User: One phenylalanine on the target is hemmed in by side chains from two binder helices. What are we looking at?

Reply: The target is an HTH MarR-type domain-containing protein from Notoacmeibacter, paired with an 82-residue minibinder. Structures and binding outcomes here are all computed, and none has been measured.

User: Here is the target sequence: MSPYDCDSSIFVVFDLVRAFRSRFEEAVAASSVAVTPAESRVLLDLTKHGPSRQAEIGERLSIGAMSVTGLVDRLERAGFIRREADPHDRRAKCIHLTDASRSVLDEVQSVKQALRERAGRGIDPADYEVYARVIRRMRSNLADDPQPEDALPSNAGSERSNA

And the starting binder: SRPPLGLTKAQYRALYEELRDMLRGFFGPDVTGDDPTAASRIFRLLEELDAAINADDDEAAQNALLDAMQIRAVEMLTFYLD

Structure prediction before any mutation:
Amino acid sequence: MSPYDCDSSIFVVFDLVRAFRSRFEEAVAASSVAVTPAESRVLLDLTKHGPSRQAEIGERLSIGAMSVTGLVDRLERAGFIRREADPHDRRAKCIHLTDASRSVLDEVQSVKQALRERAGRGIDPADYEVYARVIRRMRSNLADDPQPEDALPSNAGSERSNA
Amino acid sequence: SRPPLGLTKAQYRALYEELRDMLRGFFGPDVTGDDPTAASRIFRLLEELDAAINADDDEAAQNALLDAMQIRAVEMLTFYLD
Repeated sequence: MSPYDCDSSIFVVFDLVRAFRSRFEEAVAASSVAVTPAESRVLLDLTKHGPSRQAEIGERLSIGAMSVTGLVDRLERAGFIRREADPHDRRAKCIHLTDASRSVLDEVQSVKQALRERAGRGIDPADYEVYARVIRRMRSNLADDPQPEDALPSNAGSERSNA
Repeated sequence: SRPPLGLTKAQYRALYEELRDMLRGFFGPDVTGDDPTAASRIFRLLEELDAAINADDDEAAQNALLDAMQIRAVEMLTFYLD
């Protein structure tokens, strides 16, 4: 009995986000980690892509220039990043992680891993993997503009076993 | 043509405030509706939702809410999964 079956999946996904957010905030509050989710996203982005210009970070994270500036300023004041001149373009600055960011990044990754393990309790790992792929595909489909990597064949050509 | 959600104005307002607070936590405290470079679809949907609630336009409020929830929830989940 559900008069909202076509829309119920959106609310279920939103409830899942609430649960993840609540537990992430609890874990951060119980630790000495002093970074917000947005700041964590910047640090993790730099881990994945290496030294980057501020505009590149904002573009990848879908954040406006003013917001990225504020996040980067806070992270620099905390000592987790530094700005250095780009050796290939003296007018440009690249943002680098510092050694001080290692313990914060380790803690953030540990919190996220514990959340994934808790959420996956009692779920077949193969089903959890399918779920993760589906969520990433939905994000790509909902992006404002196709990215170069999103322009690759995006049908579920890897697997016919699942919708 | 979706079935109506049946939410009251007060329920729409509460969901708007919760979604706004989540987005500020995810995108940083410096993101506001006054940021001229925060022209992302994310914050436009929040502005559309706010305007629709104020105008008692239930169909527009429902559409903006569901779009914002779908886009936001998926993006936030990717953060926790990665």

How do they meet?

Reply: That phenylalanine is target F14, surrounded by binder E18, L19 and M22 from helix 1 and M69 from helix 3. The end of helix 3 lies against a largely hydrophobic surface that includes target V17, F20, F24 and I135, with arginines nearby. Each step edits the best binder so far, called the parent, and is compared with it.

User: True or false: L77Y with L81E strengthens predicted binding.

Reply: False; predicted binding gets much weaker. Both sit in helix 3. Y77 gains a hydrogen bond to target Y131 but loses the leucine's packing on V17. E81 hydrogen-bonds to target Y128 but gives up Y131 and I135. Polar groups may suit this greasy surface poorly, though either edit could be responsible. The starting design remains the parent.

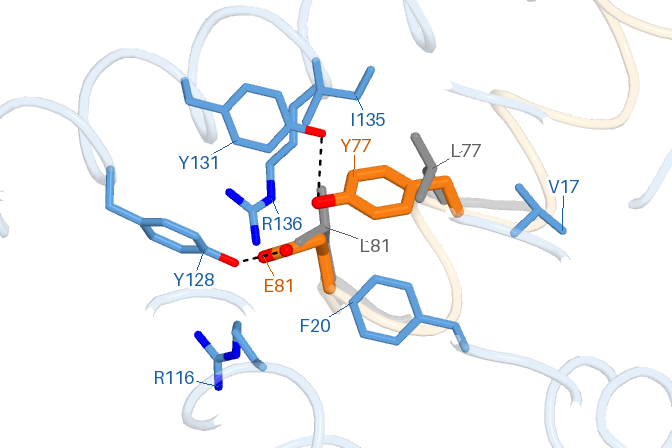
L77Y and L81E near target V17, Y128, Y131 and I135, with old side chains gray, new ones orange and target residues blue. Only one of the repeated predictions is pictured each time, with dashes for its possible hydrogen bonds; a bond that most other predictions lack is treated as absent in the text.

User: Is binding enhanced by L5K with D82S?

Reply: No, it is predicted to diminish. Loop residue L5 rests on target F11, whereas lysine finds no lasting partner. At the binder's C-terminus, serine trades a salt bridge with target R136 for hydrogen bonds to K112 and R116. Either loss could matter, and neither edit is kept.

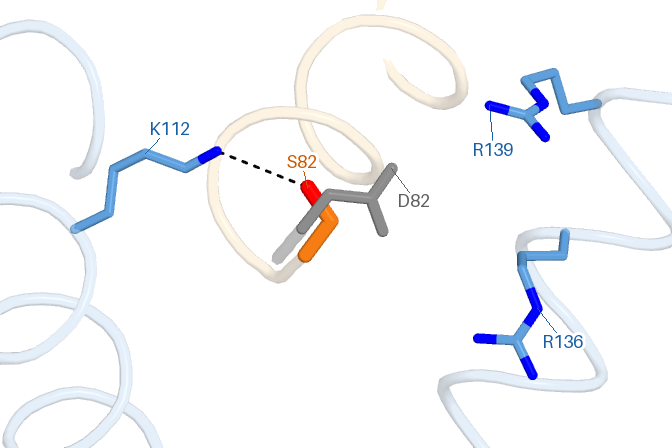
D82S with target K112, R136 and R139.

User: Predict the consequence of F79W for target engagement.

Reply: Probably stronger engagement. In helix 3, F79 packs against target F24, S40 and R41, and its backbone hydrogen-bonds to K112. Tryptophan retains all of this and adds packing on target L44 and K112, so the larger ring seems to fill available room. This variant becomes the parent.

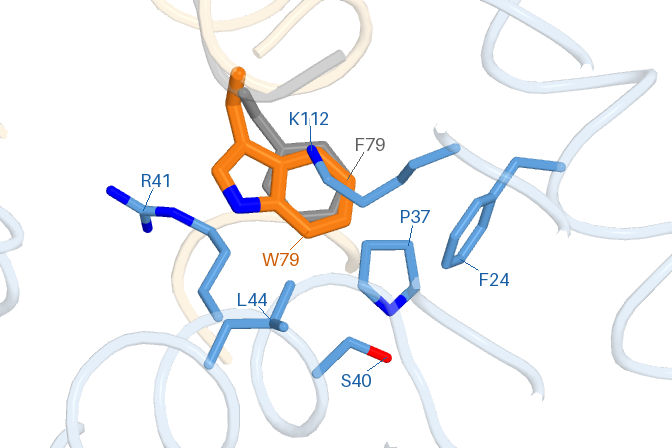
F79W among target F24, S40, R41, L44 and K112.

User: What happens to binding with F26Y and A73S?

Reply: It likely goes up. In helix 1, F26 leans on target R41. Y26 hydrogen-bonds to that arginine, packs on target P37 and A38, and uses its backbone to bond with T36 and A38. In helix 3, A73 packs on target V13 and F14, which serine only grazes. The tyrosine's network is a plausible explanation, but the edits are not separated. Both join W79 in the new parent.

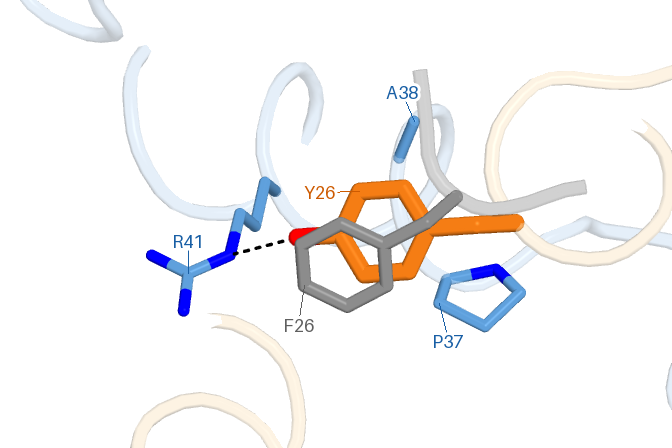
F26Y beside target P37, A38 and R41.

User: True or false: G25S strengthens predicted binding.

Reply: False; it gets weaker in the prediction. G25, in helix 1, only brushes target T36 and P37. Serine makes a backbone hydrogen bond with target A38, but binder Y26 loses its own bond there, along with its contacts to T36 and P37. Glycine may permit the backbone shape that seats the tyrosine, and it stays.

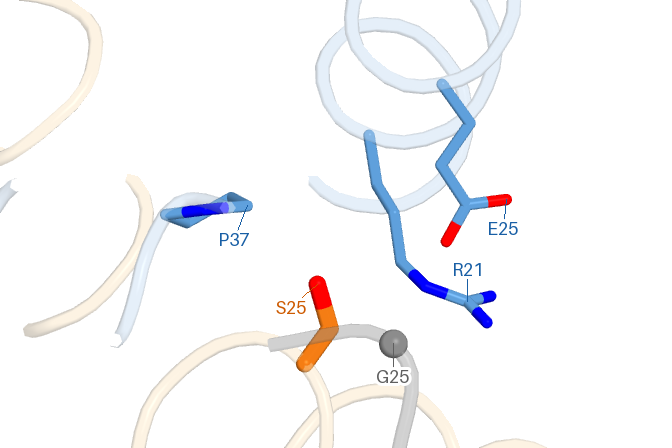
G25S near target R21, E25 and P37.

User: Is binding enhanced by D30E?

Reply: No, it is predicted to be essentially unaltered. Loop residue D30 skims target G70 and R74, and the longer glutamate reaches a salt bridge with target R77. Such a pair may gain little if it competes with water. The parent keeps D30.

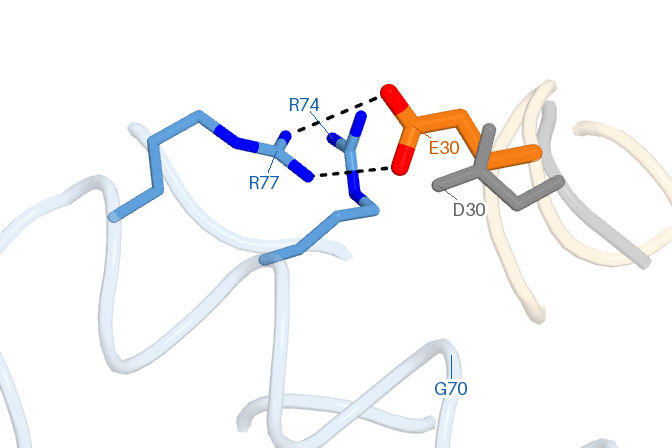
D30E with target G70, R74 and R77.

User: Predict the consequence of G25S with Y26F for engagement.

Reply: Probably weaker engagement. S25 again bonds to the backbone of target A38. F26 lies against target R41, without the tyrosine's contacts to T36, P37 and A38. Since G25S is already unfavorable alone, this does not reveal what the hydroxyl is worth. Both edits are dropped.

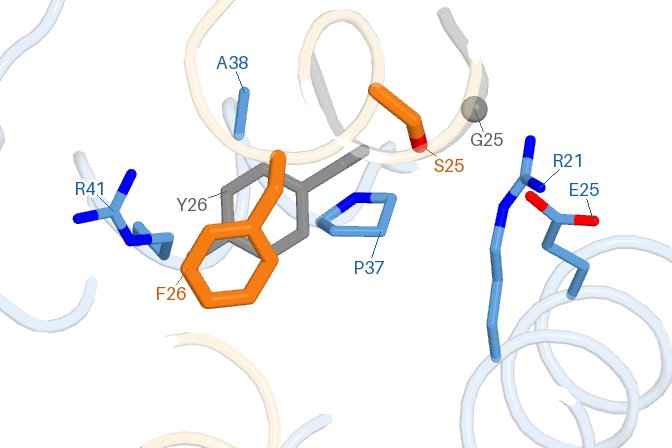
G25S and Y26F near target P37, A38 and R41.

User: What happens to binding with G25S and A60R?

Reply: It likely goes down sharply. S25 once more takes over the bond to target A38, and binder Y26 lets go of T36 and P37. Position 60, in helix 3, has no persistent target contact as alanine or arginine, so the contacts do not explain why this pair fares worse than G25S alone. The parent stands.

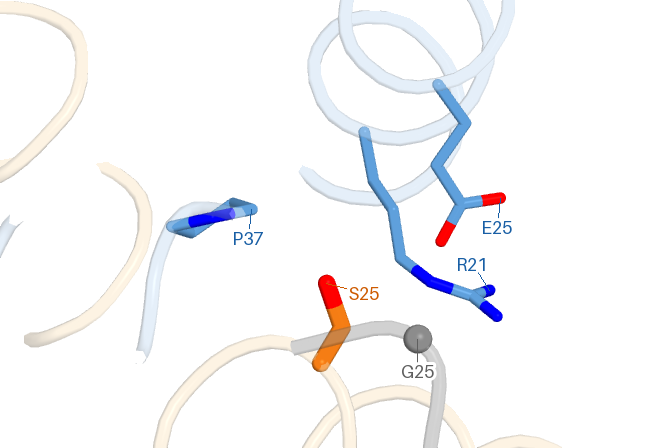
G25S beside target R21, E25 and P37.

User: True or false: D21E with I71V strengthens predicted binding.

Reply: False; predicted binding weakens. Either acid at position 21 in helix 1 only grazes target R21. In helix 3, I71 packs on target L142, which the shorter valine hardly reaches, and binder W79 also loses a hydrogen bond to the backbone of target P37. Looser packing is a possible cause, though neither edit is isolated. Neither is kept.

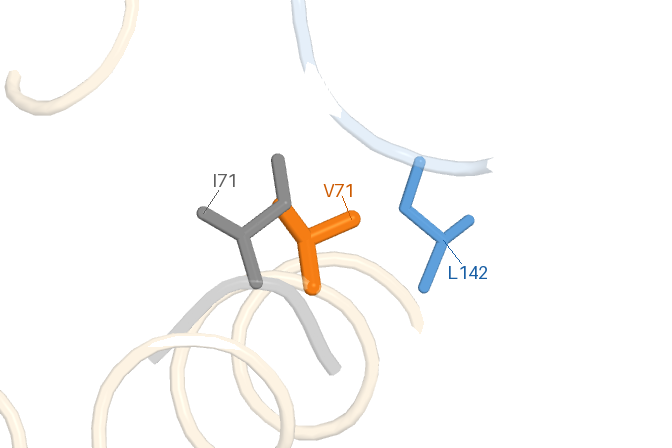
I71V next to target L142.

User: Is binding enhanced by G25S with T37S?

Reply: No, it is expected to diminish. Loop residue T37 brushes target G64, A65 and M66, while serine settles against I63. With S25, binder Y26 again loses its hold on target T36, P37 and A38. The result resembles G25S alone, so it says little about T37S. The parent is unchanged.

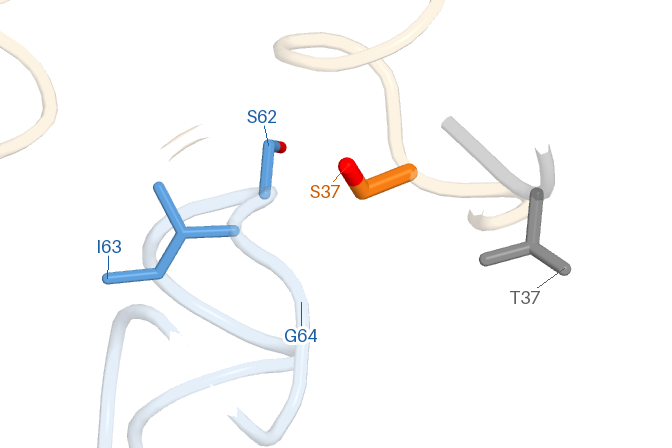
T37S near target S62, I63 and G64, with the old binder overlaid on the new pose.

User: Predict the consequence of L15F for engagement.

Reply: Probably weaker engagement. L15, in helix 1, has only slight contact with target R18, while phenylalanine packs on target F11 and F14. Yet farther along the helix, Y26 loses its contacts with target T36, P37 and A38. The ring may shift the helix at a cost greater than the local gain. L15 stays.

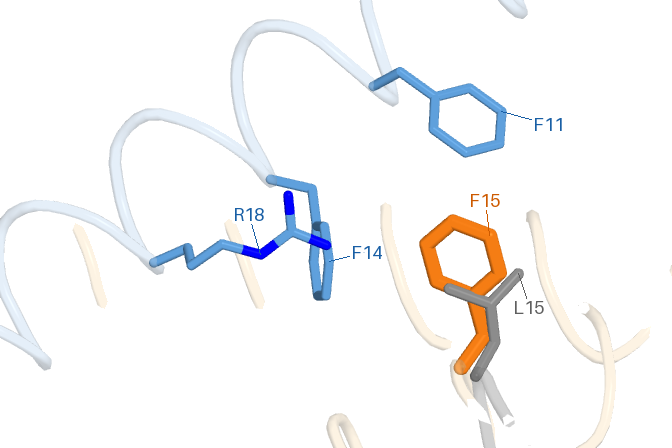
L15F with target F11, F14 and R18.

User: What happens to binding with R41Q and L81I?

Reply: It likely goes down. The binder's R41, in helix 2, packs and hydrogen-bonds with target D144, which glutamine scarcely contacts. I81 gains target F20 but loses Y128 and a backbone bond to R136. Removing a positive charge beside an acid, or branching the side chain differently at 81, could each contribute. Both edits are discarded.

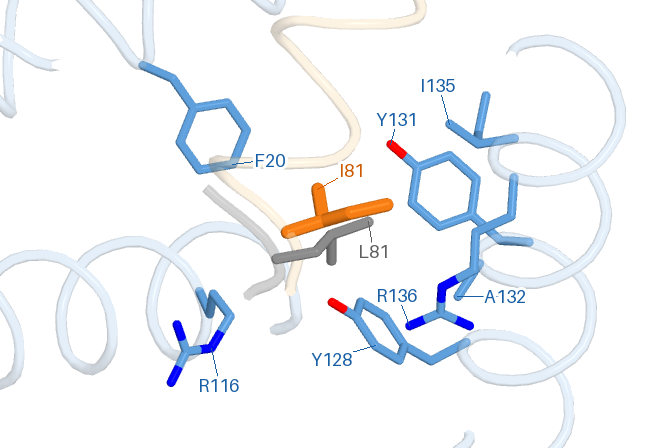
L81I among target F20, Y128, Y131, I135 and R136.

User: True or false: L15F with T37S strengthens predicted binding.

Reply: False; it is predicted to get far weaker. F15 packs on target F11 and F14, S37 meets target I63, and binder Y26 again loses T36, P37 and A38. The drop exceeds that of L15F alone, suggesting that T37S adds a cost here, although the contacts do not show why. The parent holds.

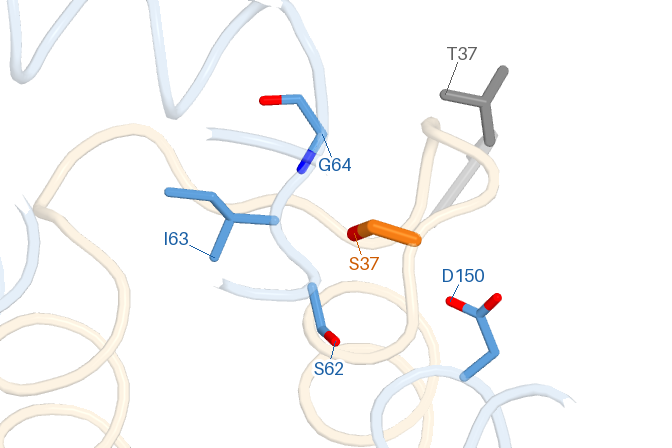
T37S with target S62, I63, G64 and D150, the old binder superimposed on the new pose.

User: Is binding enhanced by F27L with S40D?

Reply: No, the prediction is essentially unaltered. F27, in helix 1, packs on target A38, I63 and L71; leucine instead makes a backbone hydrogen bond to T36. Loop position 40 goes from brushing target D144 to brushing S62, I63, G64 and S67. The ring appears dispensable in this pairing, though the edits might offset each other. Neither is carried forward.

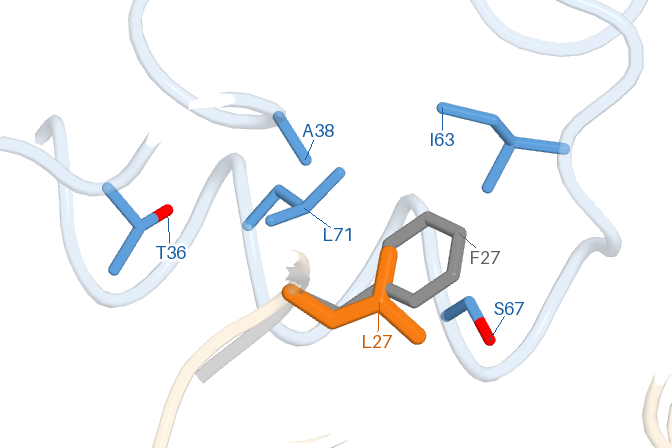
F27L near target T36, A38, I63 and L71.

User: Predict the consequence of S73W for engagement.

Reply: Probably much weaker engagement. S73 lightly touches target V13, F14 and V17. Tryptophan packs on the latter two, but binder Y26 loses its contacts with target T36, P37 and A38. A position that accommodates alanine or serine may lack room for an indole, forcing the binder to sit differently. S73 stays.

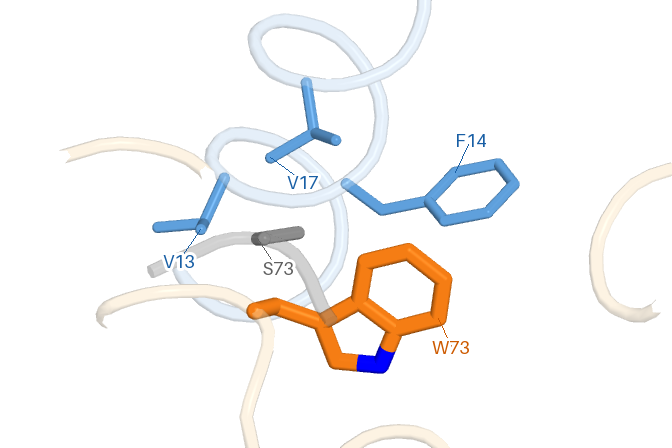
S73W against target V13, F14 and V17.

User: What happens to binding with L77Y alone?

Reply: It likely falls a long way. L77 nestles among target L16, V17, F20 and I135. Tyrosine exchanges V17 for Y131, while binder L81 loses its packing on target Y131 and I135. The longer ring seems to crowd its neighbor out. This suggests L77Y could account for much of the first step's decline, and the parent keeps leucine.

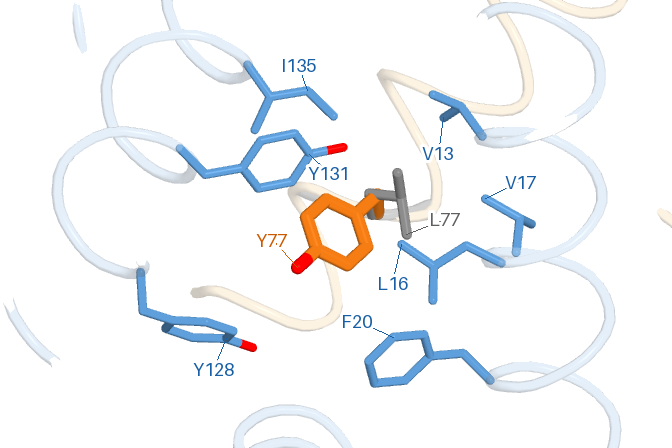
L77Y among target L16, V17, F20, Y131 and I135.

User: True or false: Y80F strengthens predicted binding.

Reply: False; predicted binding is essentially unchanged. In helix 3, both rings pack on target F20, F24 and L115, and the backbone bond to R116 persists. Phenylalanine gives up the hydrogen bond to the backbone of target R21, so the hydroxyl seems to add little. The parent retains Y80.

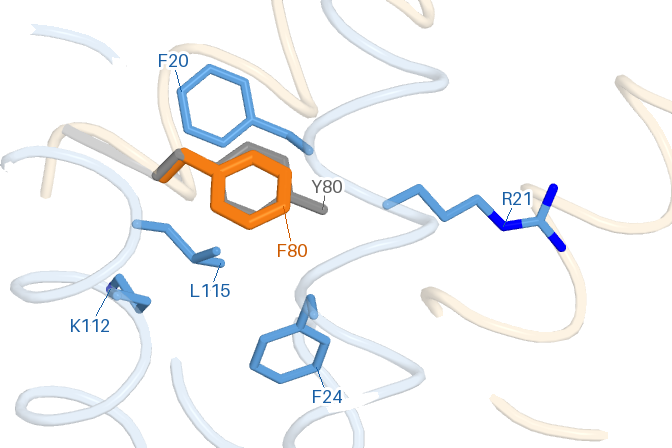
Y80F with target F20, R21, F24 and L115.

User: Is binding enhanced by E18V with L81F?

Reply: No, it is predicted to be greatly diminished. V18, in helix 1, still packs on target F14 but cannot form the glutamate's salt bridge with target R18. F81 keeps the leucine's contacts and adds target F20 and R116, while binder E75 loses its salt bridge with R139. Lost charge pairs or crowding could be responsible, and the pair leaves that open. Neither edit is kept.

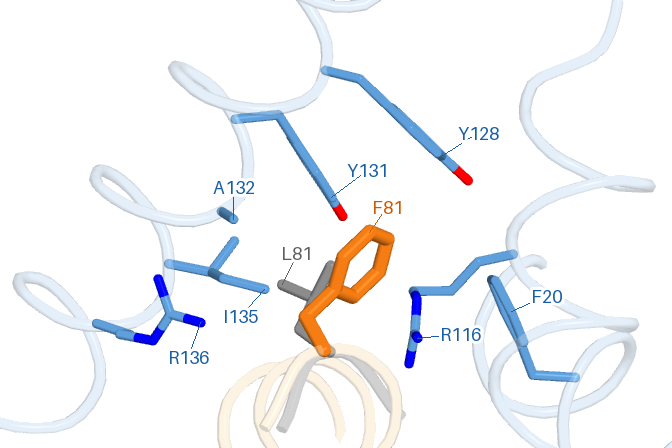
L81F among target F20, R116, Y128, Y131 and I135.

User: Which design is best overall?

Reply: The one carrying F26Y, A73S and F79W, which has a confidently modelled interface and is predicted to bind far better than the start. Its sequence is: SRPPLGLTKAQYRALYEELRDMLRGYFGPDVTGDDPTAASRIFRLLEELDAAINADDDEAAQNALLDAMQIRSVEMLTWYLD

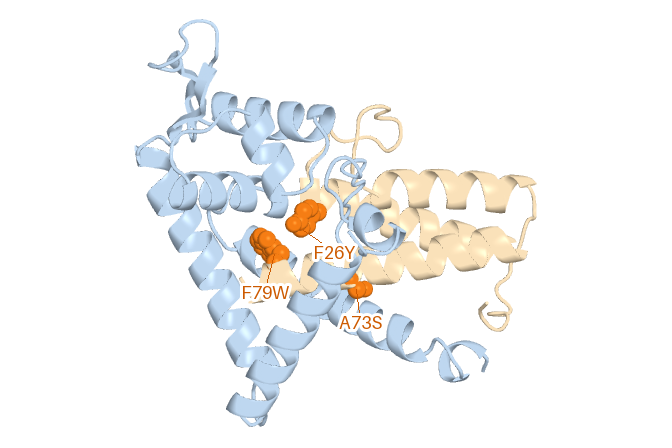
The final complex, with the target pale blue, the binder pale orange and side chains that differ from the start as orange spheres.

User: What does this target want from a binder?

Reply: The predictions favor a hydrophobic end to helix 3, sized position by position. That means leucine at binder 77 against target L16, V17, F20 and I135, tryptophan at 79 against F24 and K112, and tyrosine or phenylalanine at 80. Leucine at 81 fits target Y128, Y131 and I135, though its replacements only appear alongside other edits. Position 73, facing target F14, is best kept small.

In helix 1, they favor G25 followed by Y26, which meets target T36 to A38 and R41 and arrives together with S73. Around these, the best design pairs binder E18, E75 and D82 with target arginines, and places binder L5 on F11, I71 on L142 and R41 by D144, although none is tested singly.

The predictions argue against serine at 25, phenylalanine at 15, tryptophan at 73 and tyrosine at 77. Each makes a new contact but appears to displace others, so they favor added bulk only where the surrounding fit survives.